Designing a minibinder against catfish somatolactin

The target is somatolactin from Ictalurus punctatus: SDQDCSDRDPTGSRCSISVEKLLDRAIQHAELIYRISDEARTLFEEMFIPLLIPAHQVHGGNSCTSNLVRVPISKLEIQQISDKWLLHSISILVQVWIEPLADLQDSLDMYDNVPSSLISKTRWMSTKLMNLKQGVLVLMSKMLDEGSVELENNESMLRHIVAPAMAEHVLRDYAVLSCFKKDAHKMETFLKLLRCRQTDNPTCSLF

The starting binder has 89 residues and three helices: DKITPEMNLEYAREMAKRLLEEAEKGERDPKEVLQVLEEQRQNLKKYIEFWKRESDPNDKKEQAFIKALEEHLKELEEAIKKAKKLVAQ

Computed backbone of the complex, before any changes:
């Protein structure tokens, strides 16, 4: 018998959803989060960045520092990592971005002329990331018999930016969007790998 | 109080002016300055196109900002001319 649960899964849900269906929903969320994050990054860049990028200055726009998750990138390393590692890594990635996205929403109130679509996209991203977090918690319970992963608060996922105070604020918000987009892609990739492993398919396609 | 697009424009105008002044004084390589100014011109052209597309034609503040961007484009083109002369020397 097939149970269909809501996208928005409240804490303590009594819905008994299969691991495969929950993974499919999580992947759909991650795909949309990645797409919307890139759209938000692009809108922000178009609106606020063109006048702030002098060739001589290094602003932190192309360097994301995450000391929380060291992601093995080689094809061989990825194929040898455990489901437990994948789930813990996804959980870490989702959790570390909850507060920065909420802070970004608040930061947008400091701007004059913010497009309404940018505001709605950032709000949407934050809401959907919270939903994904809950789905990942359920996945960990079902697949690992574990609760939430406790994280030590980590300092900064972003480089310190040396610029006038106004430019520093804008460039910091741009870095949040840029770096979140990259990590959203990691979330999607890891979830897809995990889903593929549930099918016993020896020739999983990651993309 | 709030972060405004006009503040970004003020920053860009000051940077372009400072770079050209440094090149004229021999304190910065004119080839580097020319490269930066040309990059800024390209970015500014795209930014003007973006604002023309996305702005409300009835919003006087937004239309005044577009006009200020166009004025800066002219300033930047003149700065580029000056930087090119310095490179040729």
């Amino acid at each position: 018998s097939d149970q269909d649960c809501s996208d928005r899964d409240p804490t303590g849900s009594r819905c008994s959803i299969s691991v495969e269906k929950l993974l499919d929903r999580a992947i759909q969320h991650a795909e949309l989060i990645y797409r919307i994050s890139d759209e938000a990054r692009t809108l922000f860049e178009e609106m606020f960045i063109p006048l702030l990028i002098p060739a001589h200055q290094v602003h932190g726009g192309n360097s994301c520092t995450s000391n929380l998750v060291r992601v093995p990138i080689s094809k061989l390393e990825i194929q040898q990592i455990s489901d437990k590692w994948l789930l813990h890594s996804i959980s870490i990635l989702v959790q570390v971005w909850i507060e920065p996205l909420a802070d970004l929403q608040d930061s947008l109130d400091m701007y004059d002329n913010v497009p309404s679509s940018l505001i709605s996209k950032t709000r949407w991203m934050s809401t959907k990331l919270m939903n994904l977090k809950q789905g990942v918690l359920v996945l960990m319970s079902k697949m690992l018999d574990e609760g939430s992963v406790e994280l030590e608060n980590n300092e900064s996922m972003l480089r310190h930016i040396v610029a006038p105070a106004m430019a520093e604020h804008v460039l910091r918000d741009y870095a949040v969007l840029s770096c979140f987009k990259k990590d959203a892609h990691k979330m999607e990739t890891f979830l897809k790998l995990l889903r593929c492993r549930q099918t016993d398919n020896p020739t999983c396609s990651l993309f | 109080d709030k972060i405004t697009p006009e503040m970004n424009l003020e920053y860009a105008r000051e940077m372009a002016k400072r770079l050209l002044e440094e090149a004229e004084k021999g304190e910065r390589d004119p080839k580097e300055v020319l490269q930066v100014l040309e990059e800024q011109r390209q970015n500014l052209k795209k930014y003007i196109e973006f604002w023309k597309r996305e702005s409300d034609p009835n919003d006087k503040k937004e239309q005044a900002f577009i006009k200020a961007l166009e004025e800066h484009l002219k300033e930047l083109e003149e700065a580029i001319k000056k930087a090119k002369k310095l490179v040729a020397q």

The site has three parts. A largely hydrophobic stretch of the target, including M47, F48, P50, L51 and L52, meets the binder's first two helices. The target segment around M110 to D112 holds the binder's N-terminal loop, and a patch from target P164 to V170 meets that loop and helix 1. All structures and binding effects described here are computed, not measured. Each candidate is made from the best design so far, called the template, and is compared with it. Edits always refer to the binder.

1. What's the predicted binding verdict on M7G/M15E? Indifferent: no real change, so the template stays. In helix 1, binder M7 rests against target M166, and glycine gives up most of that contact. Position 15 has no steady partner before or after. Binder Y11 picks up contact with M166, which may help make up for the missing side chain.

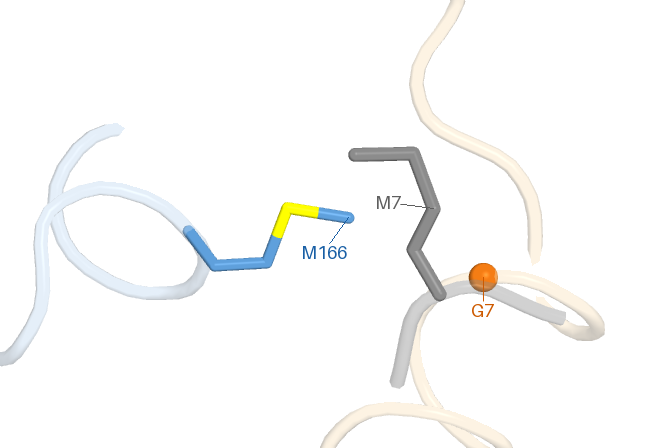
M7G beside target M166, with the old side chain in gray, the new residue in orange and the target in blue. The close-ups each come from a single predicted structure, whose polar contacts are dashed; a bond that most other predictions lack is treated as absent in the text.

2. Is Y11E/M15E expected to be a stronger binder than the template, or a weaker one? A far weaker one, and it is dropped. Binder Y11 lies against target L52 and P164, while M15 has no steady contact. With two new glutamates on helix 1, the candidate cannot be placed reliably on the target. Trading a packed ring for charge may be costly in this setting, but there are no new contacts to confirm that.

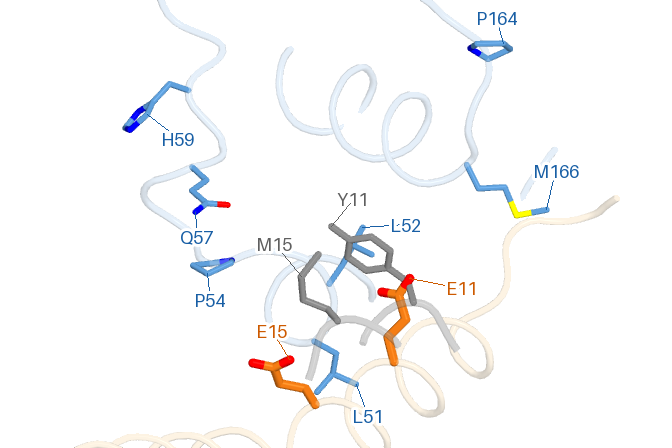
Y11E/M15E with target L51, L52, P54, Q57, H59, P164 and M166.

3. What is the computed consequence of N8L/H72Y? Enhanced binding, and this becomes the template. Binder N8, in helix 1, hydrogen-bonds to the backbone of target F48. Leucine gives up that bond and nestles among target F48, L51 and M166, a nonpolar setting that plausibly suits it better. In helix 3, H72 has no steady contact, and Y72 only grazes target L51 and I53. The contacts point toward the leucine, but the two edits are not tested apart.

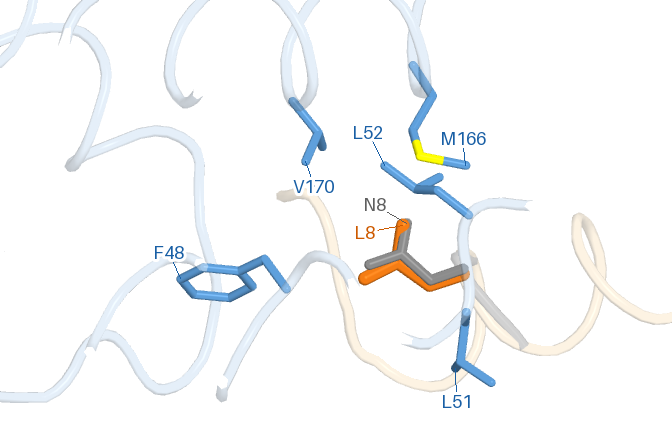
N8L among target F48, L51, L52, M166 and V170.

4. Assume N43F/L44H is introduced. Is binding predicted to drop? No, it's predicted to stay level, and the template is unchanged. In helix 2, F43 trades asparagine's faint contact with target P50 for packing against target I53, while position 44 only brushes target L51 either way. Binder Q40 loses its own contact with I53, so gains and losses may cancel.

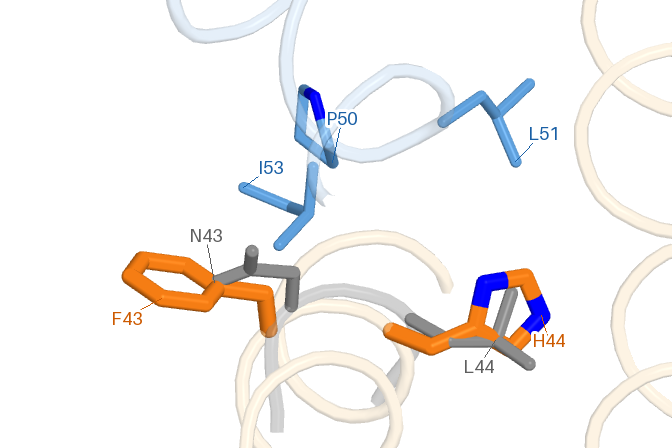
N43F/L44H near target P50, L51 and I53.

5. What's the modelled verdict on I3W/A12M? Unfavorable: much weaker binding, so neither edit is kept. Binder I3 pairs its backbone with those of target M110 and D112, and tucks its side chain against target Y111, H169 and V170. Binder A12 sits against target L51. The candidate has no dependable bound arrangement. Both replacements are larger, so crowding at either position is a reasonable guess.

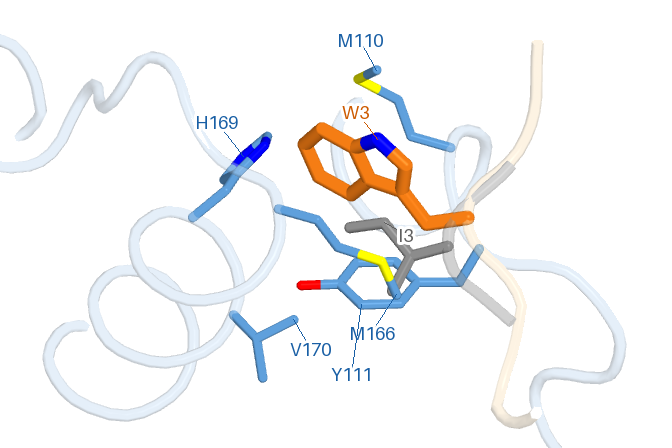
I3W with target M110, Y111, M166, H169 and V170.

6. Which better describes N43R/F50K in the predictions, a stronger binder or a weaker one? Neither; it is expected to bind equivalently, and the template stays. Arginine hydrogen-bonds to target Q57 and the backbone of target L52. Farther along helix 2, lysine loosens the hold that binder F50 has on target E46 and M47, despite a charge complementary to E46. The new polar bonds may simply offset lost packing.

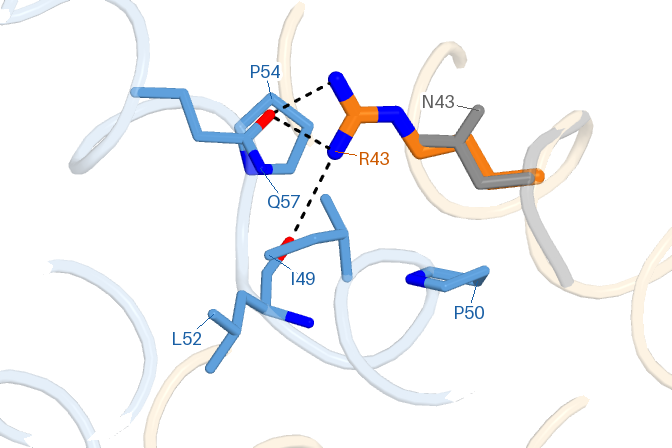
N43R with target I49, P50, L52, P54 and Q57.

7. How would you summarise the predicted effect of V36I/W51Y? Greatly reduced binding, and the candidate is set aside. Both edits lie in helix 2, and the binder docks differently. V36 skims target I53 and P54, whereas I36 lands on target L43, E46 and M47. Y51 loses the tryptophan's contact with M47. That contact also vanishes in candidates 4 and 6 at no net cost, so its loss alone is an unlikely explanation.

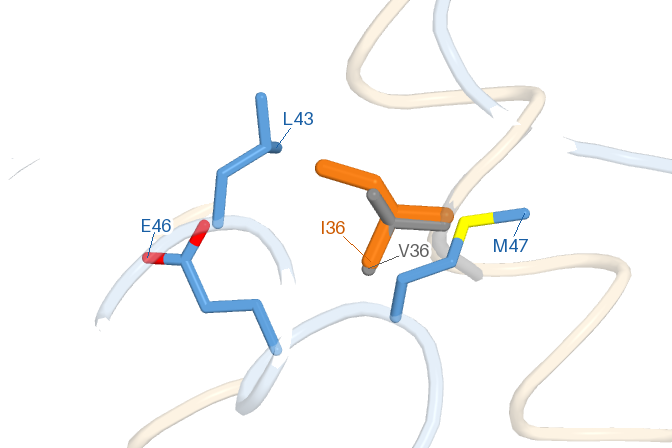
V36I with target L43, E46 and M47, the old binder overlaid on the new pose.

8. Suppose P57K is made. Is binding predicted to drop? No, it's predicted to hold steady, and the proline stays. This binder loop position has no lasting contact with the target as either residue, which probably explains its tolerance. A few helix 2 contacts shift without changing the outcome.

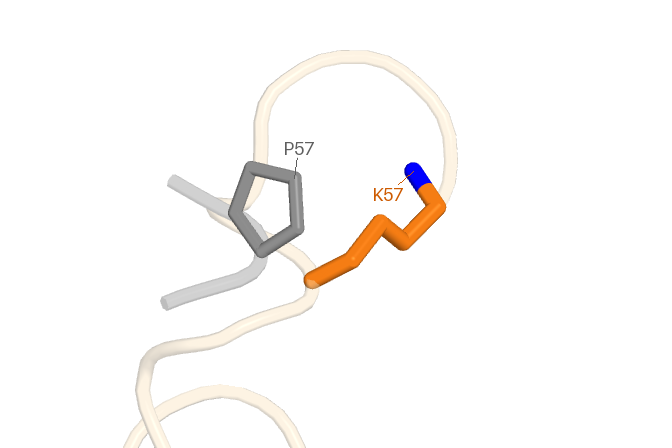
P57K, with no target residue close enough to be drawn.

9. What's the computed verdict on P5L/Y11E? Favorable: stronger binding, and both edits join the template. At the start of helix 1, proline has only glancing contacts, whereas L5 settles against target F48 and N113. E11 gives up the ring's packing on target L52 and P164 but hydrogen-bonds to the backbone of target M166 and A167; a carboxylate is a good partner for backbone NH groups. Either edit may supply the gain. Y11E also appears in candidate 2, so the accompanying residues seem to matter.

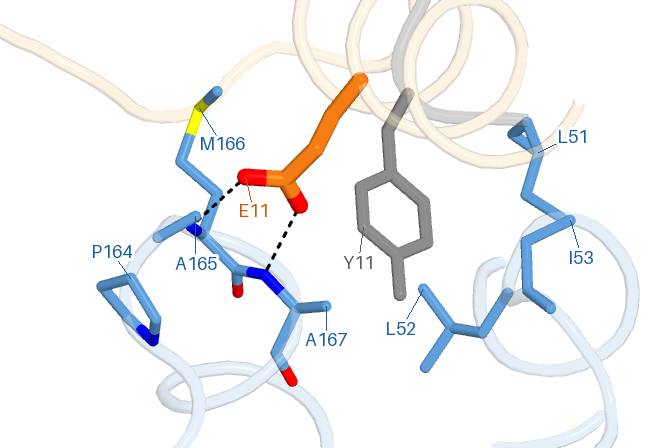
Y11E with target L51 to I53 and P164 to A167.

10. Is M7A/E39V modelled as a stronger binder than the template, or a weaker one? A weaker one, and it is not kept. Alanine loses the contact with target M166, and the binder shifts to another pose. In helix 2, E39 lies against target P54, but V39 meets target M47, N113, V114 and P115. Since glycine is tolerated at position 7 in candidate 1, the new hydrophobic valine is the likelier cause, though it is not tested alone.

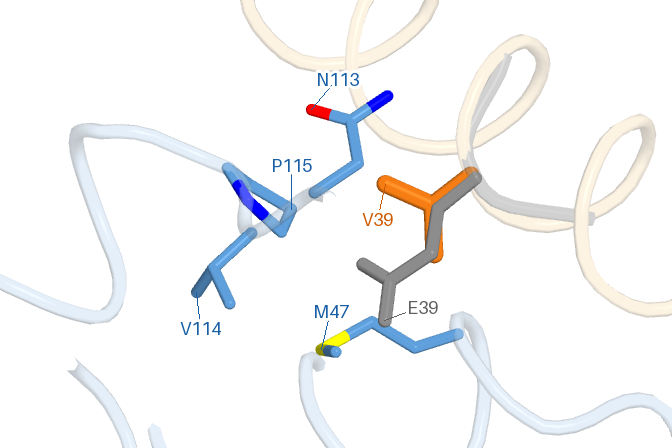
E39V with target M47, N113, V114 and P115, the old binder overlaid on the new pose.

11. What binding consequence is expected from T4K/K61N? Sharply reduced binding, so the template stands. Binder K61, in helix 3, forms a salt bridge with target D112, and neutral asparagine makes no steady contact. In the N-terminal loop, K4 touches D112 as threonine does, without replacing the bridge. Losing that charge pair is a plausible cause, although harm from T4K cannot be excluded.

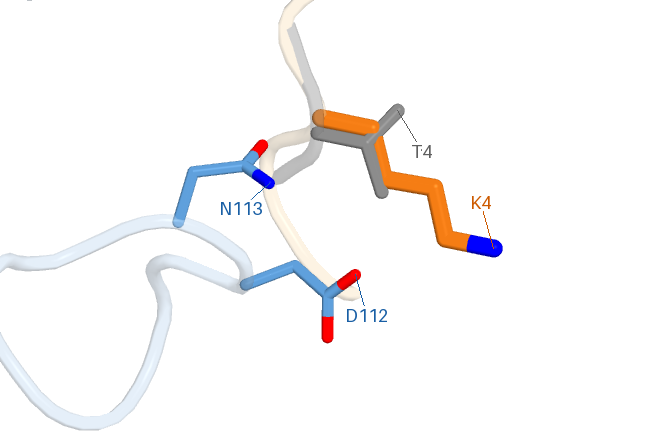
T4K beside target D112 and N113.

12. Assume M7G/E11Y is introduced. Is binding predicted to drop? No, it's predicted to stay level, and the template keeps M7 and E11. Glycine again loosens the contact with target M166. Tyrosine forfeits glutamate's backbone bonds, but hydrogen-bonds to target H56 and leans on target P164 and A167. Position 11 appears to have two workable solutions, a reason for caution in crediting candidate 9 to glutamate alone.

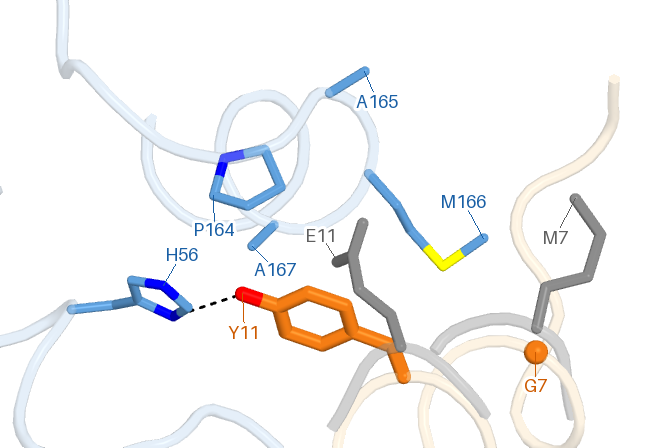
M7G/E11Y with target H56 and P164 to A167.

13. What's the predicted verdict on M15L/Q40F? Indifferent: no real change, and neither edit is carried forward. Binder M15 now touches target I53, and leucine does the same. In helix 2, phenylalanine spreads across target L51 to P54 but cannot make glutamine's hydrogen bond to the L51 backbone. Broader packing seems to be an even trade for that bond.

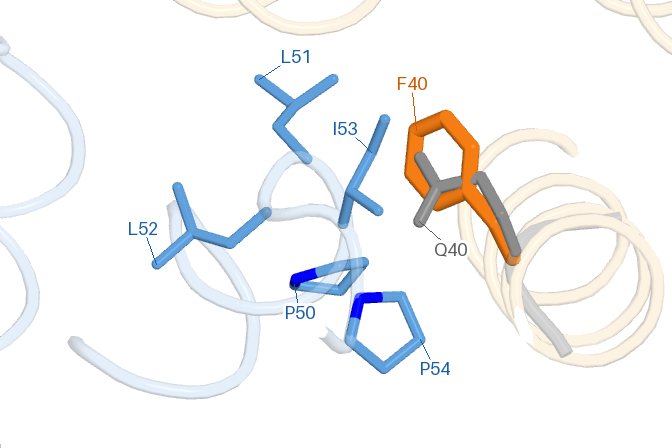
Q40F with target P50, L51, L52, I53 and P54.

14. Which better describes M15E, a stronger predicted binder or a weaker one? A slightly stronger one, and it becomes the template. Glutamate keeps the contact with target I53 and adds packing and a hydrogen bond with target H56. Nearby, binder E11 gains a bond to the backbone of target A165. This single edit earns the credit, probably through those polar contacts. The glutamate pair that fares so poorly in candidate 2 is now accommodated, perhaps because L5, L8 and Y72 help seat the binder.

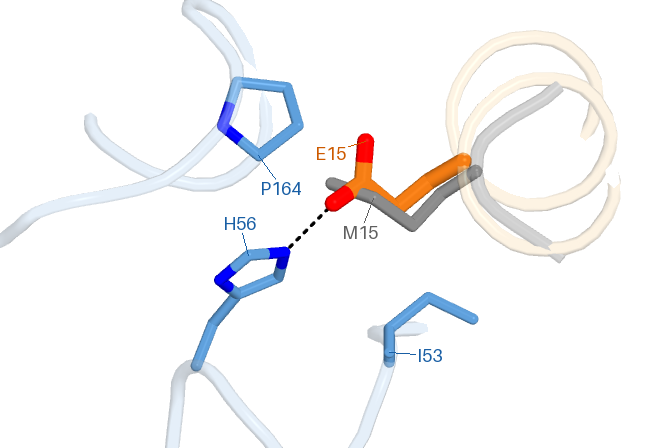
M15E with target I53, H56 and P164.

15. What is the computed consequence of M7I? Essentially unaltered binding, so methionine stays. The shorter, branched isoleucine only just reaches target M166. Together with the glycine candidates, this suggests that close packing from binder position 7 contributes little.

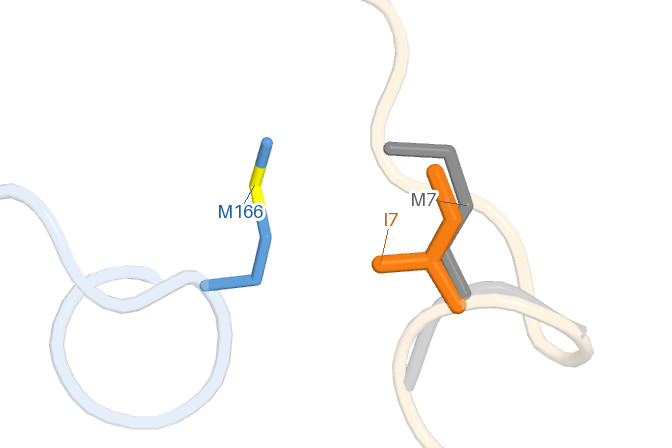
M7I beside target M166.

The best design overall is candidate 14, which carries P5L/N8L/Y11E/M15E/H72Y. It has a confidently modelled interface and is predicted to bind far better than the starting binder.

Its sequence is: DKITLEMLLEEAREEAKRLLEEAEKGERDPKEVLQVLEEQRQNLKKYIEFWKRESDPNDKKEQAFIKALEEYLKELEEAIKKAKKLVAQ

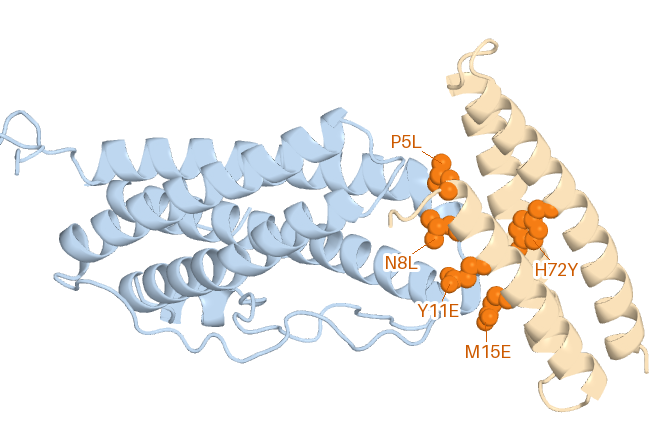
The final complex, with the target in pale blue, the binder in pale orange and the side chains that differ from the start as orange spheres.

What, then, does this target want from a binder? The predictions favor a helix 1 that is hydrophobic at its start and offers hydrogen bonds farther along. Leucines at binder positions 5, 8 and 9 together cover target F48, L51, M166 and V170, although L5 and L8 each arrive with a second edit. Position 11 can use glutamate to reach the target backbone at A165 to A167, or tyrosine to reach target H56. With the leucines and E11 in place, glutamate at 15 adds a little through H56.

The favored designs also keep binder I3, with its backbone pairing to target M110 and D112, and a positive K61 opposite D112. They retain the helix 2 aromatics Y47, F50 and W51 around target E46 and M47. Binder positions 7, 40, 43 and 57 appear more forgiving.

The predictions argue against adding bulk at binder positions 3 and 12 together, removing the salt bridge with T4K/K61N, and installing both glutamates on the otherwise unedited helix 1. They also disfavor V36I/W51Y and M7A/E39V, modest-looking pairs of edits that move the binder to a different pose.